# A nanobody against an archaeal 4-vinyl reductase domain

A helix-borne tryptophan marks this site on an archaeal 4-vinyl reductase (4VR) domain-containing protein, beside an exposed strand edge and several glutamates. Every structure and binding outcome here was computed, and none was measured experimentally.

Target: MTEVHHVKGIHLANVFRFVKWKRGILGLRRFQDEIKNIPDCAKADETTFVEKDWYDYELYMKLLNAADRICGNGDLSKIYEIGVWNIRNLGHLSYLARNPDINEFIEGAIKSWSNVYDFGGVELVESSANKMVIRYLGFPPAPEKCQYFKGSLTGMMELCGLHGKVEVNACNTEGSDYCEFVLTWE

Starting nanobody: QVQLVESGGGVVQPGRSLRLSCAASGSLLSLYIMGWYRQAPGKQRELVASINGLSGSTNYADSVKGRFTISRDNSKNTMYLQMNSLKPEDTAVYYCYARRLVFRVGASEDKYLYWGQGTQVTVSS

In silico complex, binder last:
């Protein structure tokens, strides 16, 4: 890879917070031991990654995969859970969750994209009274990321009080240029 | 691809009102940020007002706040601009525009823009 992609540090810090939340202090210590040989991670904890600073996206992907191994079986189920969990752990944005409207939430995600990633994108493809279709654009192919986004959208629906599901309609690891999700609710 | 057709322009005296319409076809307004730009002779286009078709959020240029109101009717796939207390400086060609609800780092913003043909508004004393 000749181009370096970045993500905001809150996402890296939240992996540590998720591991501690999911598996306690002993699980966090096992996670830290698992990542100790990754550059810049020898003594890393949640305070190592400053919320509004930019960090290597590939480092973030390594942390996600390590958390999936430590908290689960390396089958990506915990990456999905991190996606759901992160929506409930928005820091200063948590006040938006009191009675959020899904339309406002999605508008905000599109508007704030460049506050989180310095690459990629997001598109609203379809919207109706009980359905949305969302695409995430320009990510390196990785099944981990499709599971993370599925979790994020599920968390958004749950915060909005919507009873429904998120289905993967396309994944960029299977020949698509994007990851596409269909959200439906009652 | 969305197609946009403006109507409602004309010649009016200062202090009067006009209502502009922008009818959309080929796509649903809920997938777009919609709005109006205007261009007076010899000047650059300037944003007048916008509305997010999904959320309903609005923005106005300072020069029109309190006088103009943007709105949408998704069932008719049409956007409106109510222009009250018109002034000679409001004289311009008014363009309806639509921008897809999409963001991609590195993409030109013009790539996702669609324009109407324009409608003339003239406020003459």
């Amino acid at each position: 890879m000749t181009e370096v992609h970045h993500v905001k540090g809150i996402h890296l810090a939240n992996v540590f917070r998720f591991v501690k939340w999911k598996r306690g202090i002993l699980g966090l210590r096992r996670f830290q031991d698992e990542i100790k040989n990754i550059p810049d991670c020898a003594k890393a904890d949640e305070t190592t990654f400053v919320e509004k600073d930019w960090y290597d996206y590939e480092l973030y992907m390594k942390l996600l995969n390590a958390a999936d191994r430590i908290c689960g079986n390396g089958d990506l189920s915990k990456i999905y859970e991190i996606g759901v969990w992160n929506i409930r752990n928005l820091g200063h944005l948590s006040y938006l969750a009191r009675n959020p409207d899904i339309n406002e939430f999605i508008e905000g995600a599109i508007k704030s994209w460049s506050n989180v990633y310095d690459f990629g994108g997001v598109e609203l493809v379809e919207s109706s009274a009980n359905k949305m279709v969302i695409r995430y654009l320009g990510f390196p192919p990785a099944p981990e990321k499709c599971q993370y986004f599925k979790g994020s959208l599920t968390g958004m629906m749950e915060l909005c009080g919507l009873h429904g599901k998120v289905e993967v309609n396309a994944c960029n690891t299977e020949g698509s240029d994007y990851c596409e999700f269909v959200l439906t609710w009652e | 691809q969305v197609q946009l057709v403006e109507s409602g322009g004309g010649v009016v005296q200062p202090g009067r009102s006009l209502r502009l319409s922008c009818a959309a076809s080929g796509s649903l307004l809920s997938l777009y940020i919609m709005g109006w730009y205007r261009q007076a002779p010899g000047k650059q286009r300037e944003l007048v007002a916008s509305i997010n078709g999904l959320s309903g959020s609005t923005n106005y240029a300072d020069s029109v706040k309190g006088r103009f109101t943007i709105s949408r009717d998704n069932s008719k796939n049409t956007m409106y601009l109510q222009m009250n207390s018109l002034k000679p400086e409001d004289t311009a060609v008014y363009y309806c525009y639509a921008r897809r609800l999409v963001f991609r780092v590195g993409a030109s913003e013009d790539k996702y823009l669609y324009w109407g043909q324009g409608t003339q508004v003239t406020v003459s004393s």

Residues are numbered sequentially along each chain, without an antibody numbering scheme. Initially, the binder's CDR3 paired with the target's strand edge, CDR2 lay against the neighboring helix, and CDR1 touched the strand. Each step changed the incumbent, the best binder so far.

## Ser55 to Ile, Arg104 to Thr, Val105 to Ile, Leu113 to Lys

With these changes adopted, the binder was predicted to bind much more loosely. No reliable pose emerged. Ser55 in CDR2 had hydrogen-bonded to target Glu107, while CDR3's Arg104 and Val105 had met target Leu137 and Phe119, respectively. Binder Leu113 had no stable contact. No single change could be blamed.

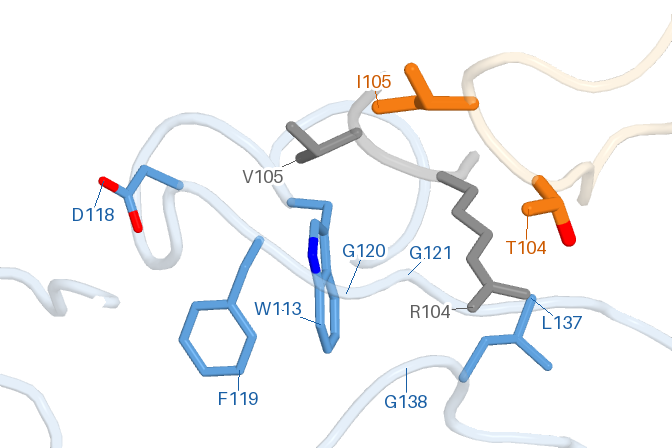
Val105 to Ile and Arg104 to Thr near target Phe119 and Leu137, with old side chains gray, new ones orange and target residues blue. Dashes in these pictures mark polar contacts in a single prediction; a bond that most other predictions lack is treated as absent in the text.

## Val105 to Ile

Val105 to Ile on the target: probable severe impairment. Valine had rested against target Asp118 and Phe119, its backbone bonded to Gly120. The old contacts did not explain why one added carbon left the pose unresolved.

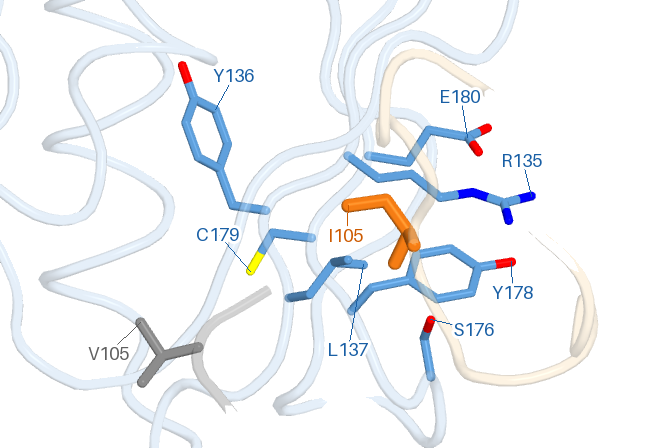
Val105 to Ile, with target Arg135, Leu137 and Tyr178.

## Ser55 to Asn

Prediction placed Ser55 to Asn far below the incumbent, without a dependable pose. Serine had touched target Glu104 and bonded to Glu107. Asparagine can also donate hydrogen bonds, but its amide may have fitted poorly.

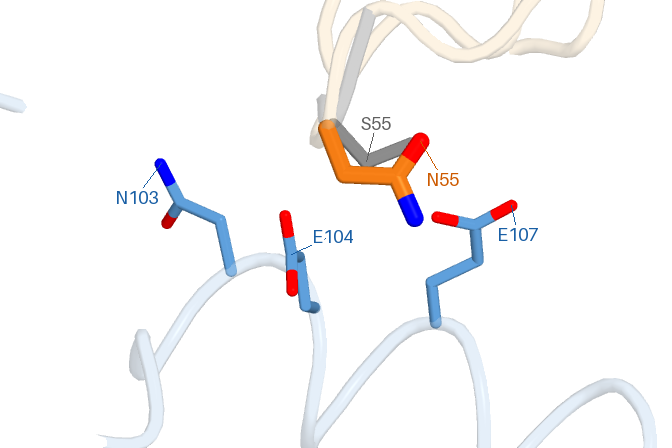
Ser55 to Asn, with target Glu104 and Glu107.

## Leu54 to Gln

Predicted binding under Leu54 to Gln was badly impaired. This CDR2 leucine had nestled among target Asn103, Ile106, Leu124 and Met132. A polar amide probably suited that largely greasy hollow poorly, and no settled pose was found.

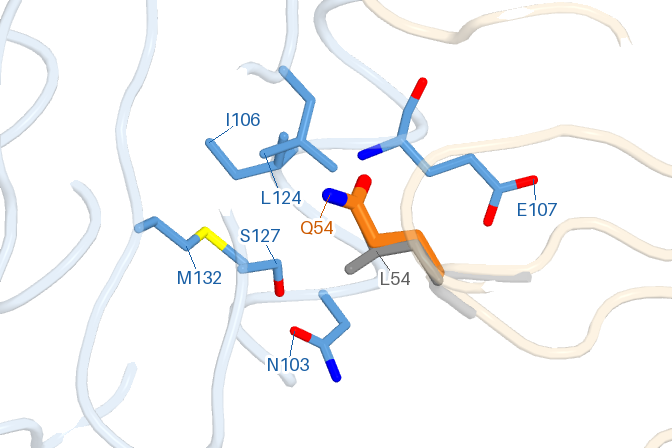
Leu54 to Gln, with target Ile106, Leu124 and Met132.

## Leu54 to Val

Once valine replaced Leu54, the binder was expected to hold far more loosely. Its placement became uncertain. Valine is hydrophobic but shorter, suggesting that the hollow also required reach.

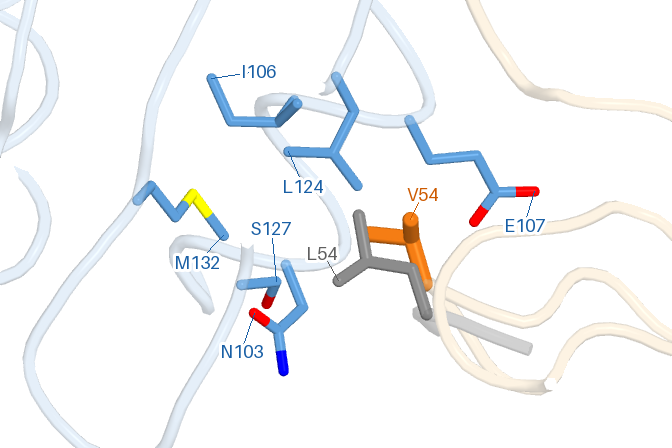
Leu54 to Val, with target Ile106, Leu124 and Met132.

## Ser30 to Asp, Ser55 to Ala, Ser57 to Asn, Phe103 to Thr

This set on the target: probable heavy loss, with no trustworthy pose. Ser30 in CDR1 and Ser57 in CDR2 had only grazed the target. Alanine removed Ser55's hydroxyl, and threonine replaced a CDR3 ring that had lain against target Trp113 and Ser114. The effects could not be separated.

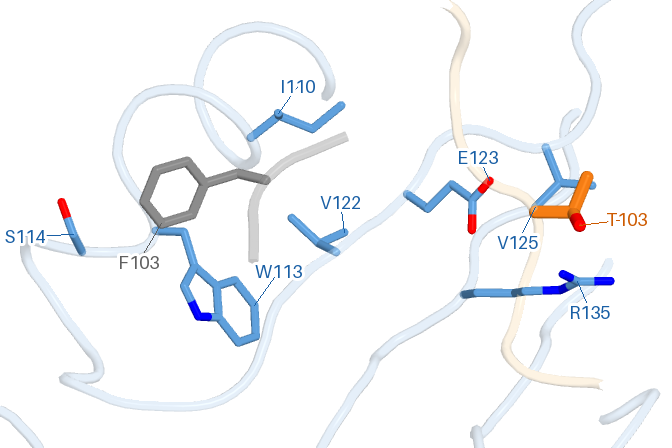
Phe103 to Thr, with target Trp113, Ser114 and Val122.

## Leu101 to Lys

The model put Leu101 to Lys far beneath the incumbent and could not place it reliably. This CDR3 leucine had met target Leu124 through both side chain and backbone. A charge beside that hydrophobic residue was plausibly costly.

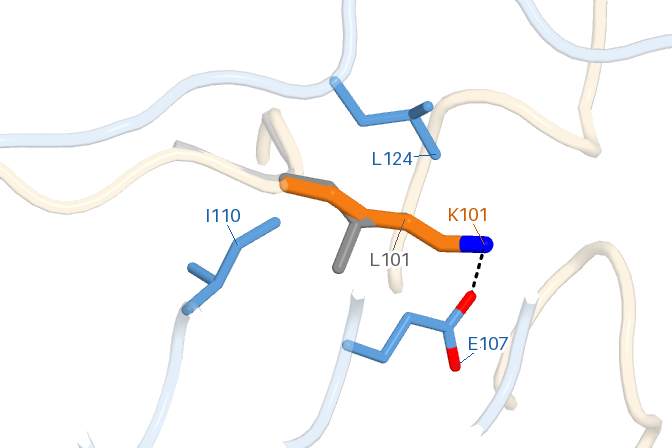
Leu101 to Lys, with target Glu107, Ile110 and Leu124.

## Leu54 to Ala

Computed binding under Leu54 to Ala fell sharply, and no convincing pose remained. A methyl group presumably left the target's hollow unfilled.

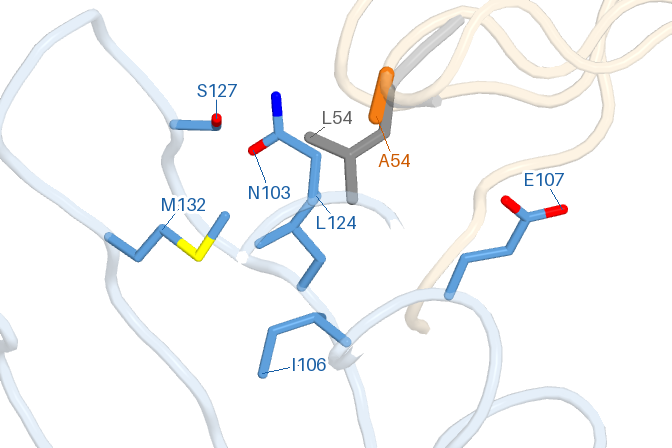
Leu54 to Ala, with target Ile106, Leu124 and Met132.

## Ser30 to Ala, Leu54 to Ala, Leu101 to Phe, Arg104 to Val

With this combination, the binder was predicted to bind more loosely. Ala54 retained only target Asn103, while Ala30 and Val104 merely brushed the surface. Phe101 kept the backbone bond to target Leu124 and reached Glu107. Something here apparently softened the loss seen with Ala54 alone.

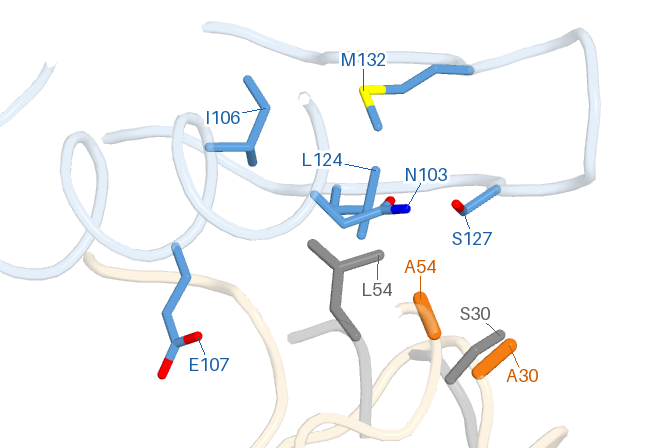
Leu54 to Ala and Ser30 to Ala, with target Asn103, Leu124 and Ser127.

## Leu54 to Phe

Leu54 to Phe on the target: probable large impairment. The ring reached target Ser127 but lost Ile106 and Met132, and binder Leu31 came away from target Leu124 and Val125. Phenylalanine seemed too bulky to seat properly.

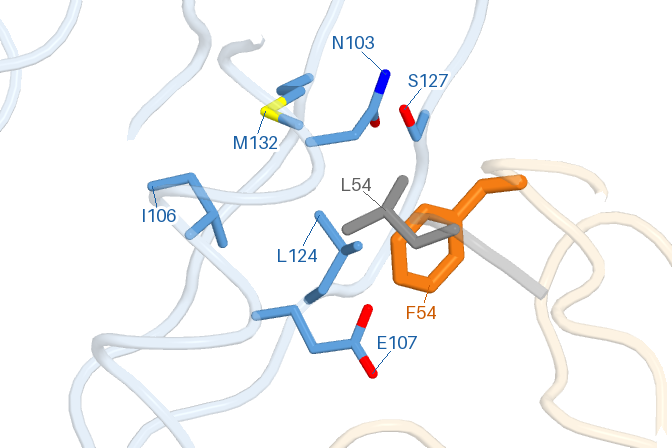
Leu54 to Phe, with target Ile106, Ser127 and Met132.

## Arg100 to Lys, Phe103 to Val, Val105 to Ile, Ala107 to Ile

Prediction placed these CDR3 changes above the incumbent, and all were carried forward. Lys100 preserved the salt bridge to target Glu123. Val103 met target Ile110 and Trp113, while Ile105 added Trp113 and Ser114 to its contacts, and both kept their backbone bonds. Binder Ile107 made no lasting contact.

Since Ile105 had fared badly alone, shrinking residue 103 may have made room for it, although no variant isolated that pair.

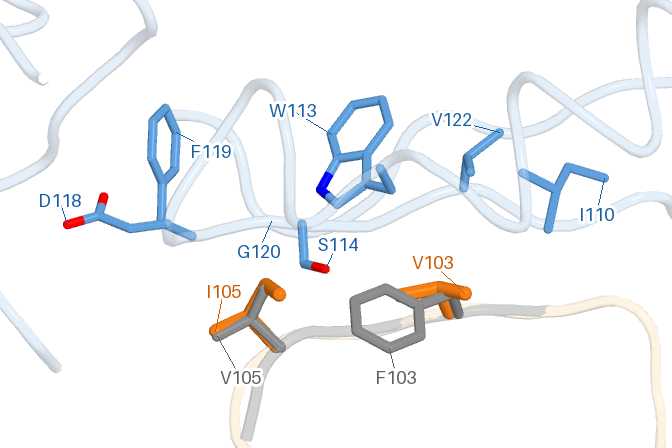
Val105 to Ile and Phe103 to Val, with target Ile110, Trp113 and Phe119.

## Arg104 to Tyr

Predicted binding under Arg104 to Tyr was about preserved, so arginine stayed. Tyrosine kept target Leu137 and added Gly120 and Gly138, but the wider contact brought no evident benefit.

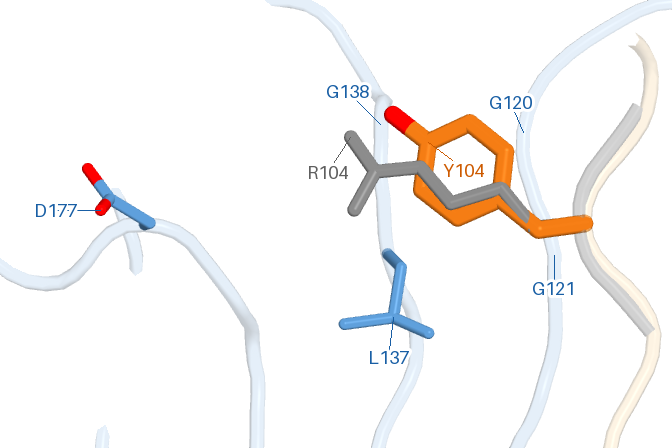
Arg104 to Tyr, with target Gly120, Leu137 and Gly138.

## Leu31 to Phe

Once phenylalanine replaced Leu31 in CDR1, the binder was expected to bind more loosely. Leucine had lain along target Leu124, Val125 and Glu126, whereas the ring met Glu126 and Ser127. Binder Leu54 also lost target Ile106, suggesting that the bulk disturbed CDR2.

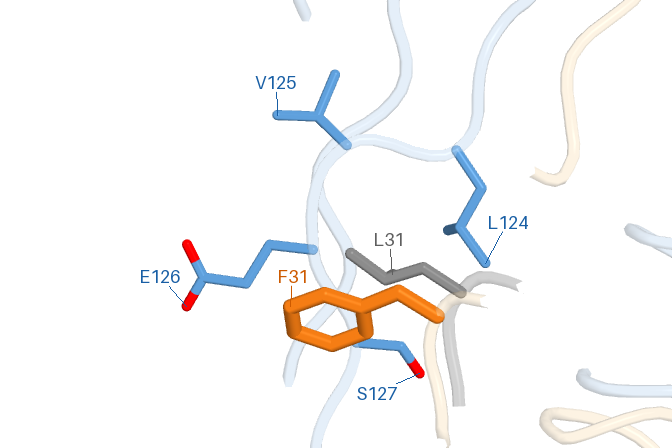
Leu31 to Phe, with target Leu124 through Ser127.

## Ser55 to Ile

Ser55 to Ile on the target: probable improvement, and the change was kept. Isoleucine gave up serine's hydrogen bonds to target Glu107 but lay against Asn103, Glu104 and Glu107. Covering their aliphatic portions may have outweighed those bonds and binder Leu54's lost contact with target Met132. The first step had included this change, but alongside Ile105 with Phe103 still present.

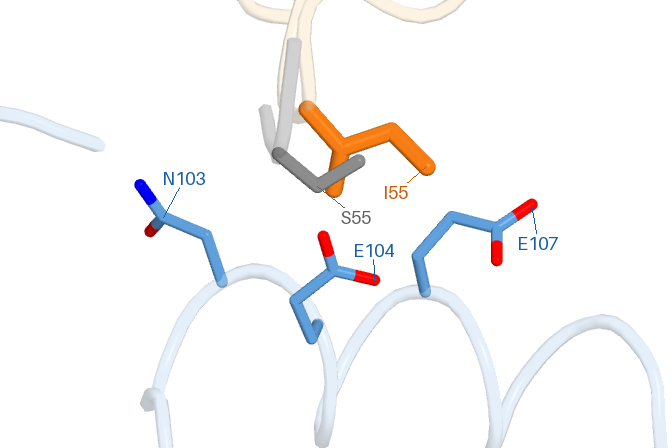
Ser55 to Ile, with target Asn103, Glu104 and Glu107.

## Leu31 to Lys

The model ranked Leu31 to Lys far below the incumbent, with no credible pose. Despite target Glu126 nearby, lysine probably could not replace leucine's hydrophobic fit along Leu124 and Val125.

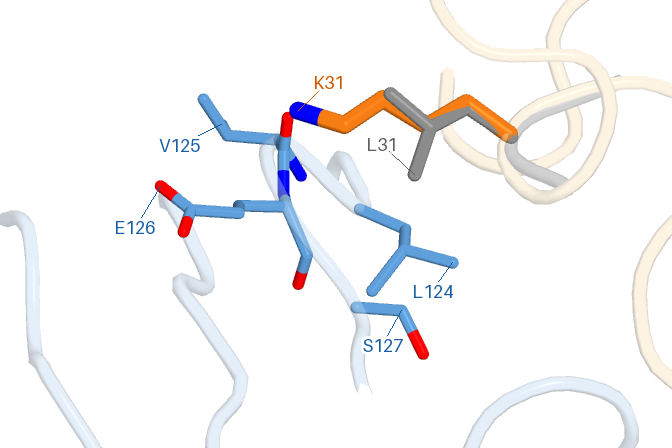
Leu31 to Lys, with target Leu124, Val125 and Glu126.

## Asn52 to Ser

Computed binding under Asn52 to Ser was essentially unchanged, and asparagine remained. Both hydrogen-bonded from CDR2 to target Glu107, so either small donor apparently served.

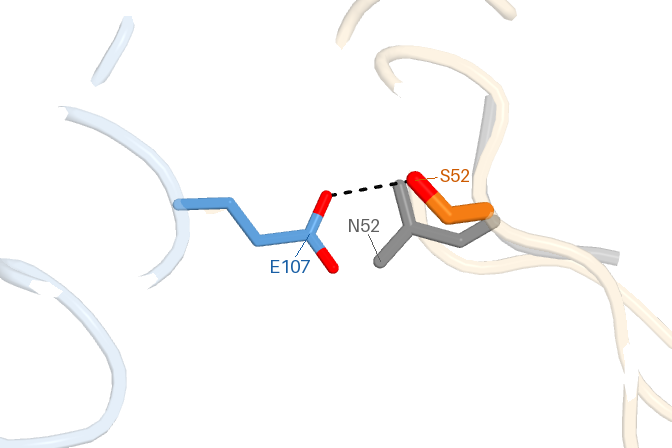
Asn52 to Ser, with target Glu107.

## Gly53 to Ser

With Gly53 to Ser adopted, the binder was predicted to bind more tightly, and this became the incumbent. Neither CDR2 residue touched the target steadily, but CDR1's contacts shifted. Binder Leu31 left the strand, Leu29 gained a backbone bond to target Ser127 and contact with Ser128, and Tyr32 bonded to target Glu107. Serine may have acted indirectly by restricting loop shape.

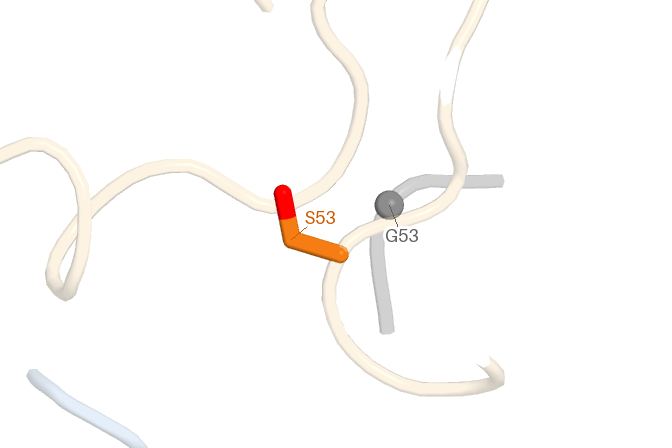
Gly53 to Ser, with no target residue close enough to draw.

## Leu29 to Arg, Tyr32 to Phe, Leu54 to Ile, Ile105 to Thr

These changes on the target: probable major impairment, with the pose undetermined. They put a charge beside target Ser128, removed the hydroxyl bonding to target Glu107 and Lys111, reshaped the side chain in the hollow, and brought polarity against target Trp113 and Phe119. Any could have contributed.

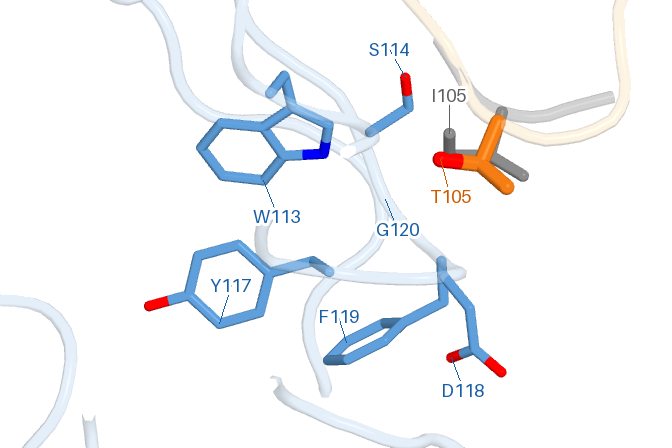
Ile105 to Thr, with target Trp113, Asp118 and Phe119.

## The resulting design

The best design carried Gly53 to Ser, Ser55 to Ile, Arg100 to Lys, Phe103 to Val, Val105 to Ile and Ala107 to Ile. Its predicted binding was far better than the start's, with a confidently modelled interface.

Final nanobody: QVQLVESGGGVVQPGRSLRLSCAASGSLLSLYIMGWYRQAPGKQRELVASINSLIGSTNYADSVKGRFTISRDNSKNTMYLQMNSLKPEDTAVYYCYARKLVVRIGISEDKYLYWGQGTQVTVSS

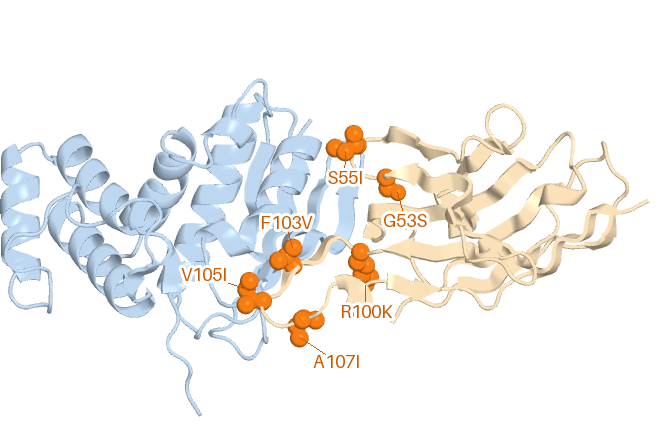
The final complex, target pale blue and binder pale orange, with side chains that differ from the start as orange spheres.

## What the target wanted

The predictions favored a CDR3 whose backbone at 101, 103 and 105 paired with target Leu124, Val122 and Gly120. Hydrophobic side chains suited these positions: leucine at 101, and valine at 103 together with isoleucine at 105 around target Trp113.

In CDR2, they favored leucine at 54 against target Ile106 and Leu124, isoleucine at 55 over the helix, and serine at 53. Target Glu107 took hydrogen bonds from binder Tyr32 and a small donor at 52, while binder Leu29 held the strand at target Ser127. Binder position 104 accepted arginine or tyrosine.

The predictions argued against smaller, polar or aromatic replacements for binder Leu54, lysine at 31 or 101, phenylalanine at 31, asparagine at 55, and isoleucine at 105 without the accompanying CDR3 changes.